Side-chain edits in a nanobody against ribosomal protein uS8

The starting design is a 123-residue nanobody modelled against bacterial uS8, a protein of the small ribosomal subunit. It sits on the target using its three CDR loops and part of its framework. All the structures and binding outcomes here are computational predictions, and none has been measured.

Target sequence: MTSDLIADMLTRLRNAARAGHESTEVRINNTCEKILNILKTEGFIEGFVVYKSESTRMAKVEMRYHLSQPAFSAIERVSKPGRRIYLPWKEIRPTRNNMGLSIFSTPKGVLSEKEAKFQHVGGEFLCRVY

Starting nanobody: QVQLVESGGALVQPGGSLRLSCAASGFTVRDYRMRWYRQAPGKEREWVAGIFPGSDPTSYEDSVKGRFTISRDDARNTVYLQMNSLKPEDTAVYYCAAKEETRIPDVISKNYWGQGTQVTVSS

Co-folded model of the target and the binder:
């Protein structure tokens, strides 16, 4: 059992995308769920359904594909429990010239890079998707 | 007027083989992500295999990989599922499905389903 639930979720998403699978099931917490919502809104996944299995909160994530490729080519954990990474809002840069998405945990919530920059808030750099 | 009609389901012995067909009308199977799903009694429908648009790769659920093969005949607008080394746990109603892919955020991909064909593996 990993102590980094975000990293575990991202690994399962990456593996499912690489295998061309229709869906994958991941263990989630509140932060994971907020990340999944952003991924859905930005079109990197089709959607997800939250459920409980033996008192564990889970999500079944439906993968998205376009032009016979996964909707994302990479999904990376950035900040980790053993080495947290924080950025002020002025240091947030567009991912891959706006071709991707970076997600931050901020005082105003879990936000995309665009939203964090718009609201002038920095935070913990959770993950990057492109 | 999209229609998917599965056929070829039968009763077979363990270790046997069977080929399912999915005839499509109202769209071109080459342009869609075509999939096979199955639903055993009392279970939720589960994905089995998929073939991406064009001549692009196939994918399989782990329990059928190496035993099942999905293929497409563009001239007949038909998708097939070749099932070899059949096991009792492969018993299910098999459904053909088509997904119209989209890259538009906030728009879910549209799905079309057939009525299903029964496969029974019993000794």
């Amino acid at each position: 059992m990993t102590s980094d639930l975000i990293a575990d979720m991202l690994t399962r998403l990456r593996n499912a995308a690489r295998a061309g699978h229709e869906s994958t099931e991941v263990r989630i917490n509140n932060t994971c769920e907020k990340i999944l919502n952003i991924l859905k809104t930005e079109g990197f996944i089709e959607g997800f359904v939250v459920y409980k299995s033996e008192s564990t909160r889970m999500a079944k994530v439906e993968m998205r594909y376009h032009l016979s490729q996964p909707a994302f080519s990479a999904i990376e954990r950035v900040s980790k429990p053993g080495r947290r990474i924080y950025l002020p809002w002025k240091e947030i840069r567009p991912t891959r010239n706006n071709m991707g998405l970076s997600i931050f945990s901020t005082p105003k919530g879990v936000l995309s890079e665009k939203e964090a920059k718009f609201q002038h808030v920095g935070g913990e750099f959770l993950c990057r998707v492109y | 007027q999209v229609q998917l009609v599965e056929s070829g389901g039968a009763l077979v012995q363990p270790g046997g083989s069977l080929r399912l067909s999915c005839a499509a009308s109202g769209f071109t199977v080459r342009d869609y992500r075509m999939r096979w799903y199955r639903q055993a009694p009392g279970k939720e429908r589960e994905w089995v295999a998929g073939i991406f648009p064009g001549s692009d790769p196939t994918s399989y659920e782990d329990s059928v990989k190496g035993r099942f093969t999905i293929s497409r005949d563009d001239a007949r607008n038909t998708v097939y599922l070749q099932m070899n080394s059949l096991k009792p746990e492969d018993t299910a109603v098999y459904y053909c499905a088509a997904k119209e892919e989209t890259r538009i955020p906030d728009v879910i991909s549209k799905n079309y389903w057939g009525q299903g064909t029964q496969v029974t593996v019993s000794s």

Numbering runs sequentially along each chain and follows no antibody scheme. The target's E22 forms salt bridges with the binder's R33 and R35 in CDR1 and K99 in CDR3, while framework residues Y37 and W47 rest against it. CDR2 covers the target's G20, Y65 and S68. CDR3 also reaches the target's E42, E46 and E62 and runs along its R64 to L67 loop.

The first trial is R35Q/T102E. The binder's R35 pairs with target E22, and T102 in CDR3 only grazes target R64 and H66. The modelled interaction gets much weaker, and no reliable pose emerges. Taking a positive charge away from E22 while adding an acid to the binder may be unfavorable, but the two effects cannot be separated.

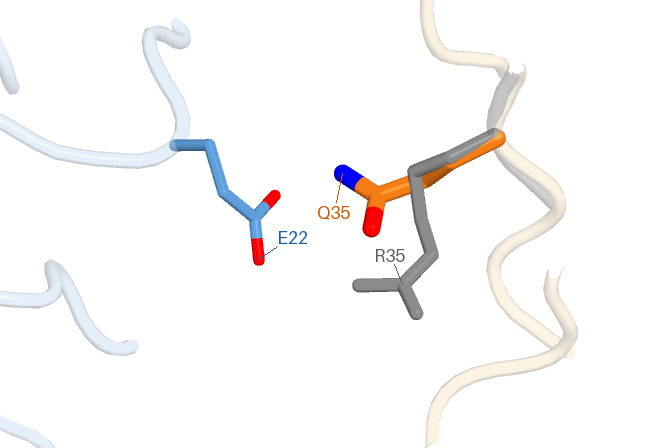
R35Q laid onto the earlier design's pose beside target E22, with the old side chain gray, the new one orange and the target blue. The close-ups each come from a single predicted structure, whose polar contacts are dashed; some don't hold up in repeat predictions, and the text doesn't count them.

Trial 2 is S59D, in CDR2. The serine lies against target G20 and hydrogen bonds to its backbone. The modelled interaction weakens, and the variant cannot be placed with confidence. Aspartate is larger, charged and lacks the hydroxyl donor, so it plausibly fits poorly this close to the target backbone.

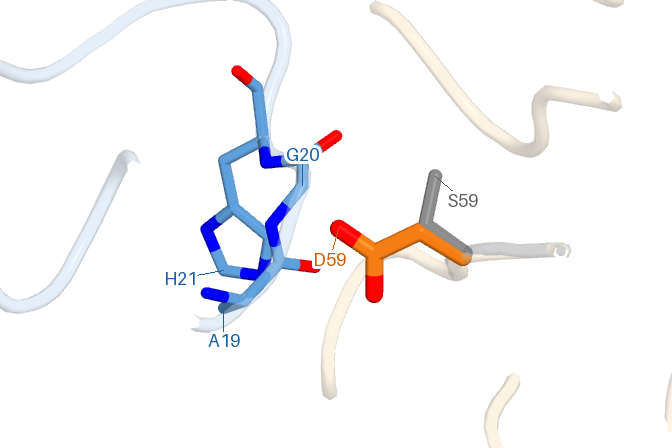
S59D overlaid on the earlier design's pose, with target A19, G20 and H21.

Trial 3 combines two CDR3 edits, K99H/D106S. K99 bridges target E22 and E62, whereas D106 brushes target K40 and T41. The result is a much weaker modelled interaction, with no dependable pose. A shorter, mostly neutral histidine probably cannot stand in for lysine between these glutamates, though D106S may contribute.

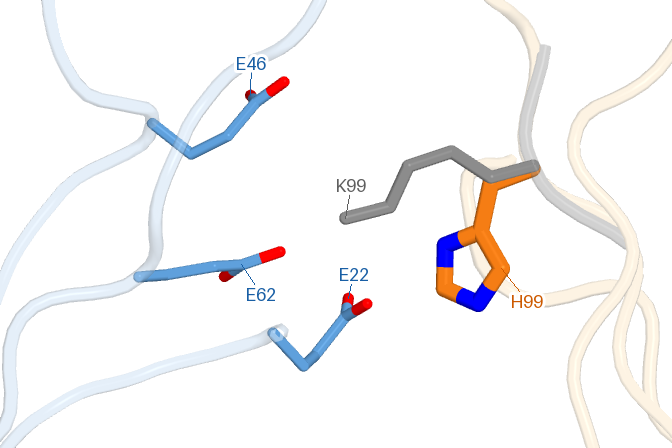
K99H placed on the earlier design's pose, with target E22, E46 and E62.

Trial 4, again made from the starting design, is D106G, replacing the aspartate that skims target K40 and T41. The modelled interaction gets stronger. Glycine makes only light contact with those residues and target R64, so the contacts do not explain the gain. Its backbone freedom may help CDR3 settle against the end of the target helix. D106G is carried forward in the best design so far.

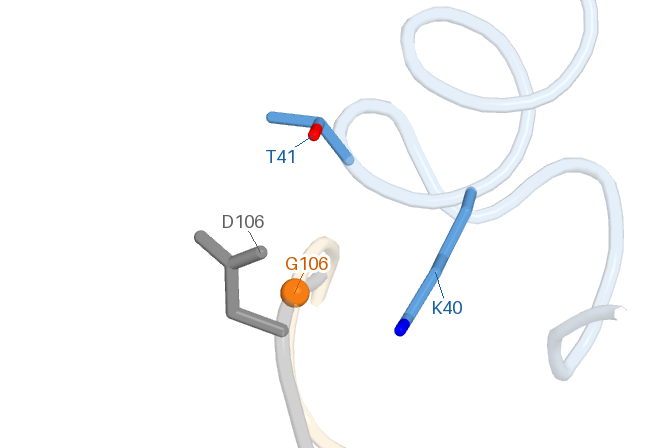
D106G next to target K40 and T41.

Trial 5 is T102R. In the best design so far, T102 hydrogen bonds through its backbone to target R64. The modelled interaction becomes far weaker, and the pose is uncertain. A long, positive side chain could crowd or repel R64, or shift the backbone that makes the bond.

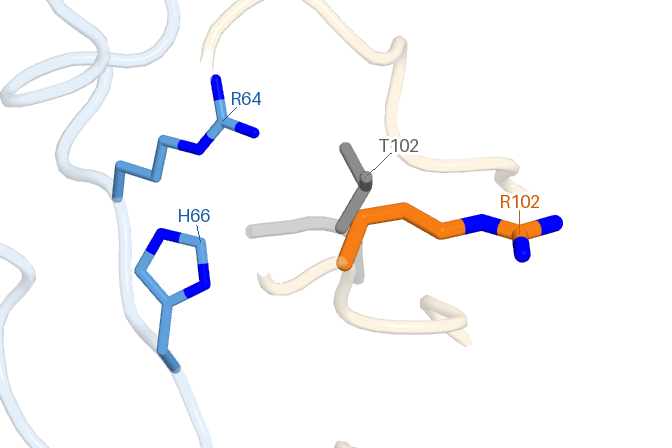
T102R with target R64 and H66.

In trial 6, P105S replaces a CDR3 proline that rests on target E42. This weakens the modelled interaction. Serine makes only glancing contact with target T41, E42 and G43. The proline ring likely supplies both a packing surface and a restraint on loop shape.

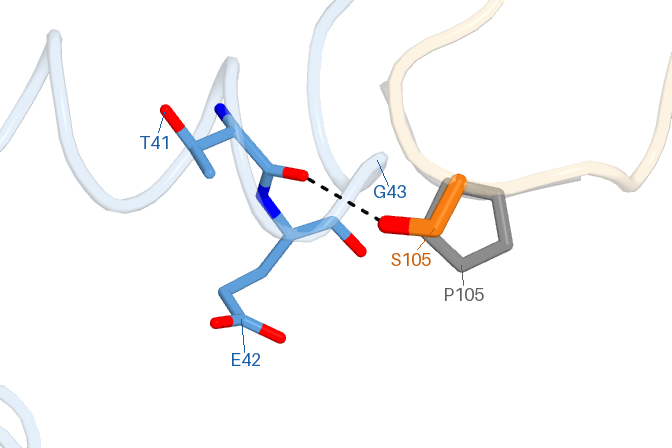
P105S alongside target T41, E42 and G43.

Trial 7 is S59A/I108P. S59 hydrogen bonds to the backbone of target G20, and I108 in CDR3 has marginal contact with target E46. The modelled interaction strengthens. A59 still lies against G20 without the hydrogen bond, P108 hardly touches E46, and the binder's E101 stops packing against target Y65. No new contact accounts for the gain. Alanine may suit the tight spot, or proline may stiffen CDR3, but neither edit is isolated. Both join D106G in the best design so far.

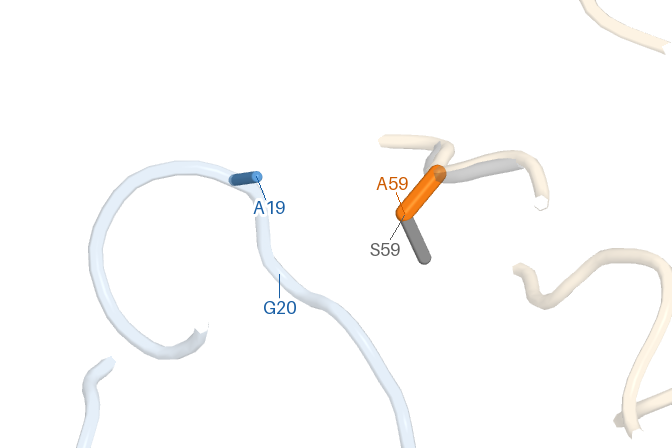
S59A near target A19 and G20.

Trial 8 is G106L. At this stage the glycine forms a backbone-to-backbone hydrogen bond with target T41. The modelled interaction gets weaker. Leucine leans on T41, but the hydrogen bond is gone. Since glycine outperforms both aspartate and leucine, a close backbone approach seems more useful here than side-chain contact.

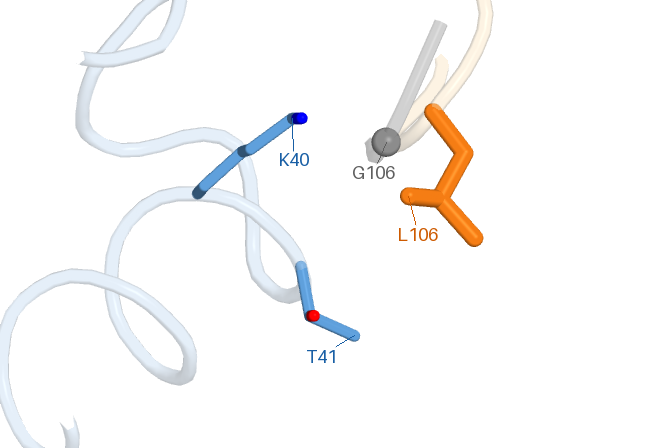
G106L beside target K40 and T41.

Trial 9 is A59K/E101W. A59 sits on target G20, while E101 in CDR3 lightly contacts target Y65, H66 and L67. The modelled interaction weakens sharply, leaving no trustworthy pose. Both edits add bulk near target loops, and either could be responsible. A poor fit for lysine would agree with the earlier aspartate result at binder position 59.

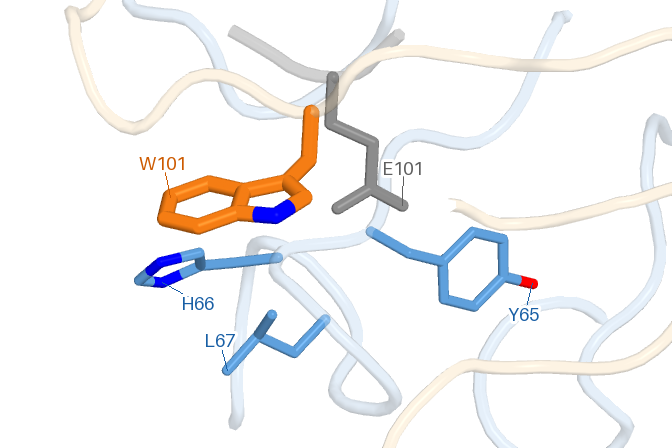
E101W with target Y65, H66 and L67.

Trial 10 is K99Y, changing only the lysine that pairs with target E22 and E62. The modelled interaction is much weaker. Tyrosine packs against target E46 and hydrogen bonds to it. Elsewhere, the binder's R33 gains a hydrogen bond to the backbone of target G20, and its R35 and E101 gain packing against target E22 and H66, respectively. These additions apparently cannot make up for losing the lysine's charge and fit in an acidic patch.

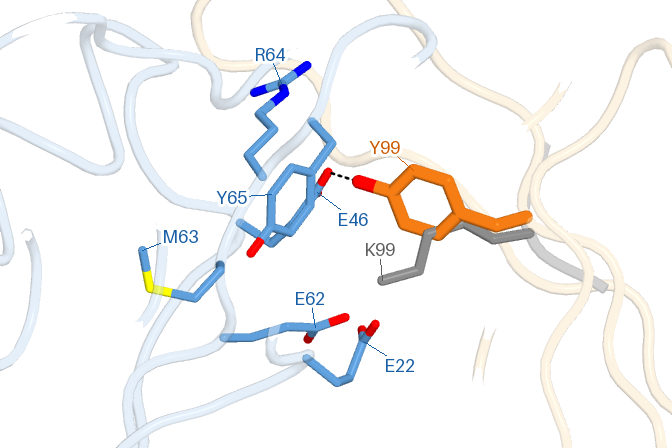
K99Y among target E22, E46, E62, M63, R64 and Y65.

Trial 11 is R33F/K99R. R33 pairs with target E22 and lies against target Y65, and K99 bridges target E22 and E62. The modelled interaction gets far weaker. F33 keeps the Y65 contact but has no salt bridge. R99 preserves the lysine's pairings and adds a hydrogen bond to the backbone of target M63, while the backbone of binder P53 gains one to target S68. These contacts do not readily explain so large a loss. The aromatic ring or the bulkier arginine may fit badly, and this trial cannot say which.

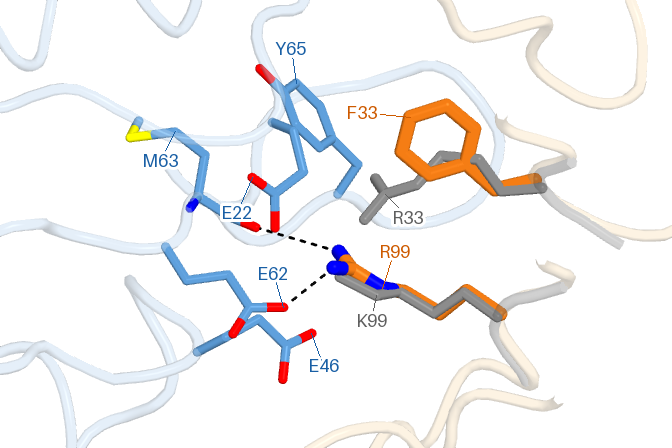
R33F and K99R with target E22, E46, E62, M63 and Y65.

Trial 12 is F52V, at the CDR2 phenylalanine that packs against target Y65 and S68. A much weaker modelled interaction follows, and the binder's placement becomes unreliable. Valine is also hydrophobic, but is probably too short to cover the surface that the ring spans.

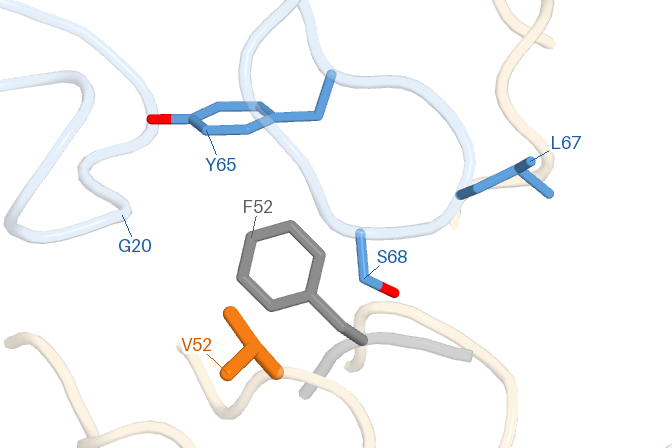
F52V near target G20, Y65, L67 and S68.

Trial 13, P105H, returns to the proline on target E42. The modelled interaction gets weaker. Histidine still packs against E42, but the binder's I104 and V107 lose their backbone hydrogen bonds to target R64, and G106 loses its bond to target T41. Taken with P105S, this suggests that proline matters for the shape it gives the neighboring backbone, beyond its own contact.

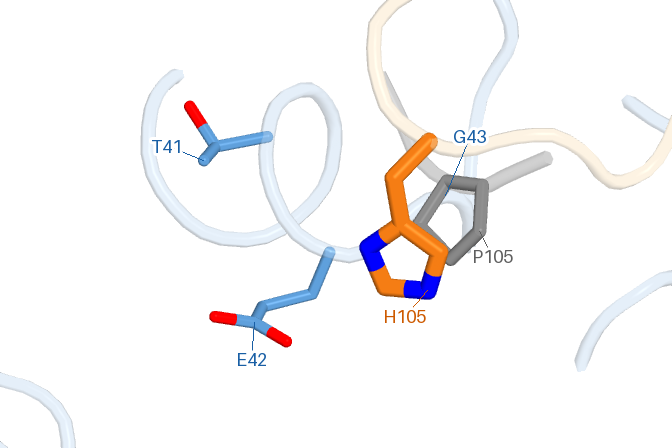
P105H beside target T41, E42 and G43.

Trial 14 is T102D, at the threonine whose backbone bonds to target R64. The modelled interaction weakens greatly. Aspartate loses that bond and only grazes target R64 and H66, forming no salt bridge with the arginine. Both charges have now done poorly as single edits here, so simple repulsion is an insufficient explanation. Threonine's compact, neutral, branched side chain may be what keeps the local backbone in position.

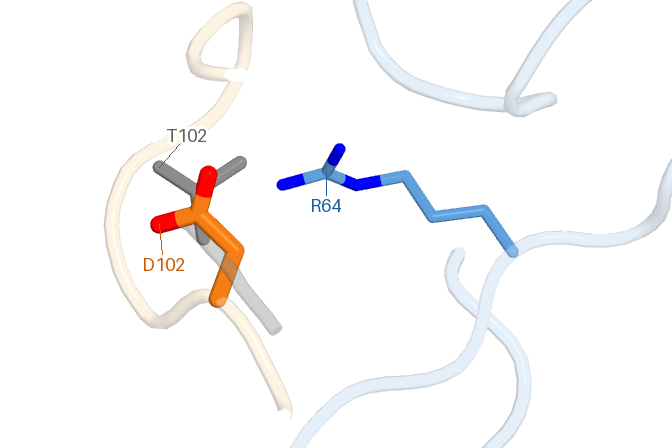
T102D next to target R64.

Trial 15 is R33H, replacing the arginine that pairs with target E22 and rests on target Y65. The modelled interaction gets stronger. H33 itself barely reaches Y65, but its neighbors rearrange. The binder's R35 moves its salt bridge from target E22 to E62 and now packs against E22. K99 also gives up E22 while keeping E62, and E101 gains packing on target H66. A smaller, mostly neutral polar residue may relieve a crowded cluster of positive side chains. The earlier R33F also removed this charge, but came with a larger, nonpolar ring and with K99R. R33H is carried forward.

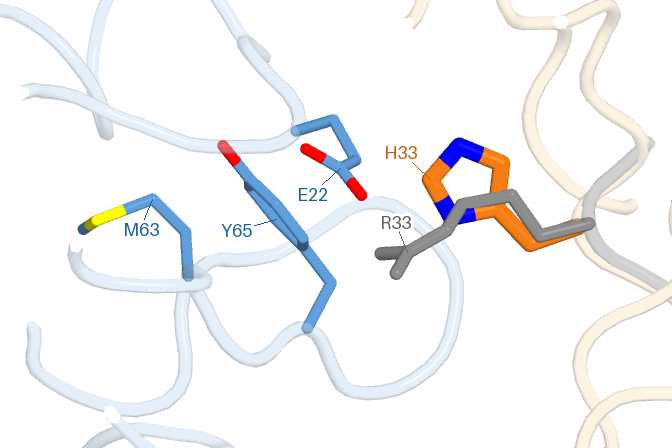
R33H with target E22, M63 and Y65.

Trial 16 is E101D/P108K. E101 lies against target H66 and hydrogen bonds to the backbone of target L67, and P108 just brushes target E46. The modelled interaction is essentially unchanged. D101 packs against H66 and hydrogen bonds to it, and K108 forms a salt bridge with target E62. Meanwhile the binder's R35 loses its bridge to E62, and T102 loses its backbone bond to target R64. The gains and losses seem to cancel, and neither edit is kept.

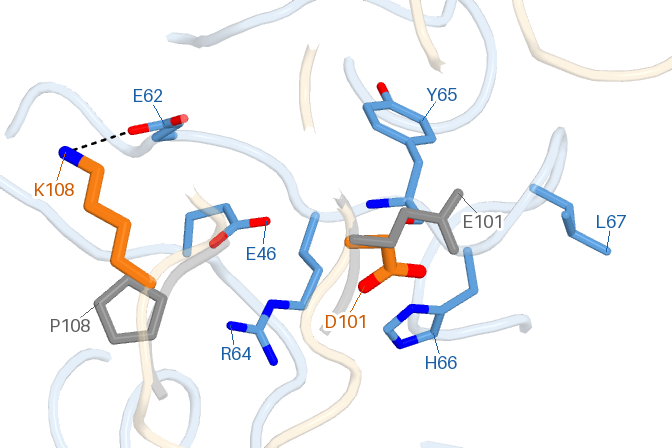
E101D and P108K with target E46, E62, R64, Y65, H66 and L67.

The best design overall is the one from trial 15, carrying R33H/S59A/D106G/I108P. Its modelled interaction is much stronger than that of the starting design, and its interface is predicted with confidence.

Final nanobody: QVQLVESGGALVQPGGSLRLSCAASGFTVRDYHMRWYRQAPGKEREWVAGIFPGSDPTAYEDSVKGRFTISRDDARNTVYLQMNSLKPEDTAVYYCAAKEETRIPGVPSKNYWGQGTQVTVSS

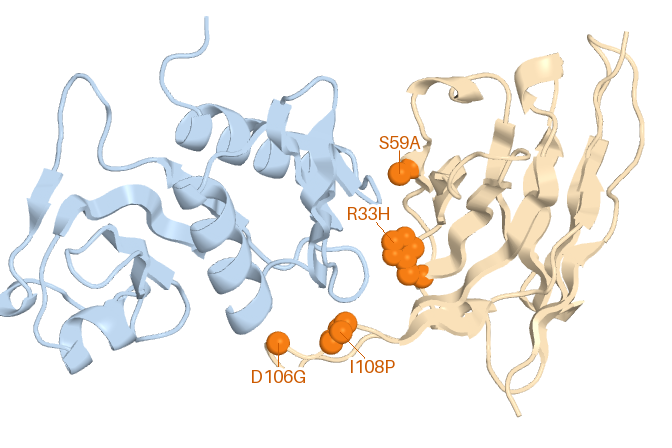
The whole final complex, with the target pale blue, the binder pale orange and the side chains that differ from the start as orange spheres.

Against this face of uS8, the predictions favor well-placed positive charge over simply having more of it. The binder's R35 and K99 pair with target E62, Y37 hydrogen bonds to target E22, and W47 covers target H21 and E22. Lysine is the preferred residue among those tried at binder position 99, while histidine does better than arginine at 33. In CDR2, the predictions favor an aromatic ring at 52 over target G20, Y65 and S68, and probably a small, neutral residue at 59.

In CDR3, they favor side chains that let the backbone reach the target. The binder's T102, I104 and V107 bond through their backbones to target R64, G106 to target T41, and S109 to target E46, while E101 and R103 rest on target H66. That argues for keeping threonine at binder position 102, proline at 105 and glycine at 106, with some latitude at 101 and 108. The changes to avoid in the binder are charge at 59 or 102, a bulky side chain at 106, shrinking F52, and replacing K99 or P105, even when the replacement makes contacts of its own.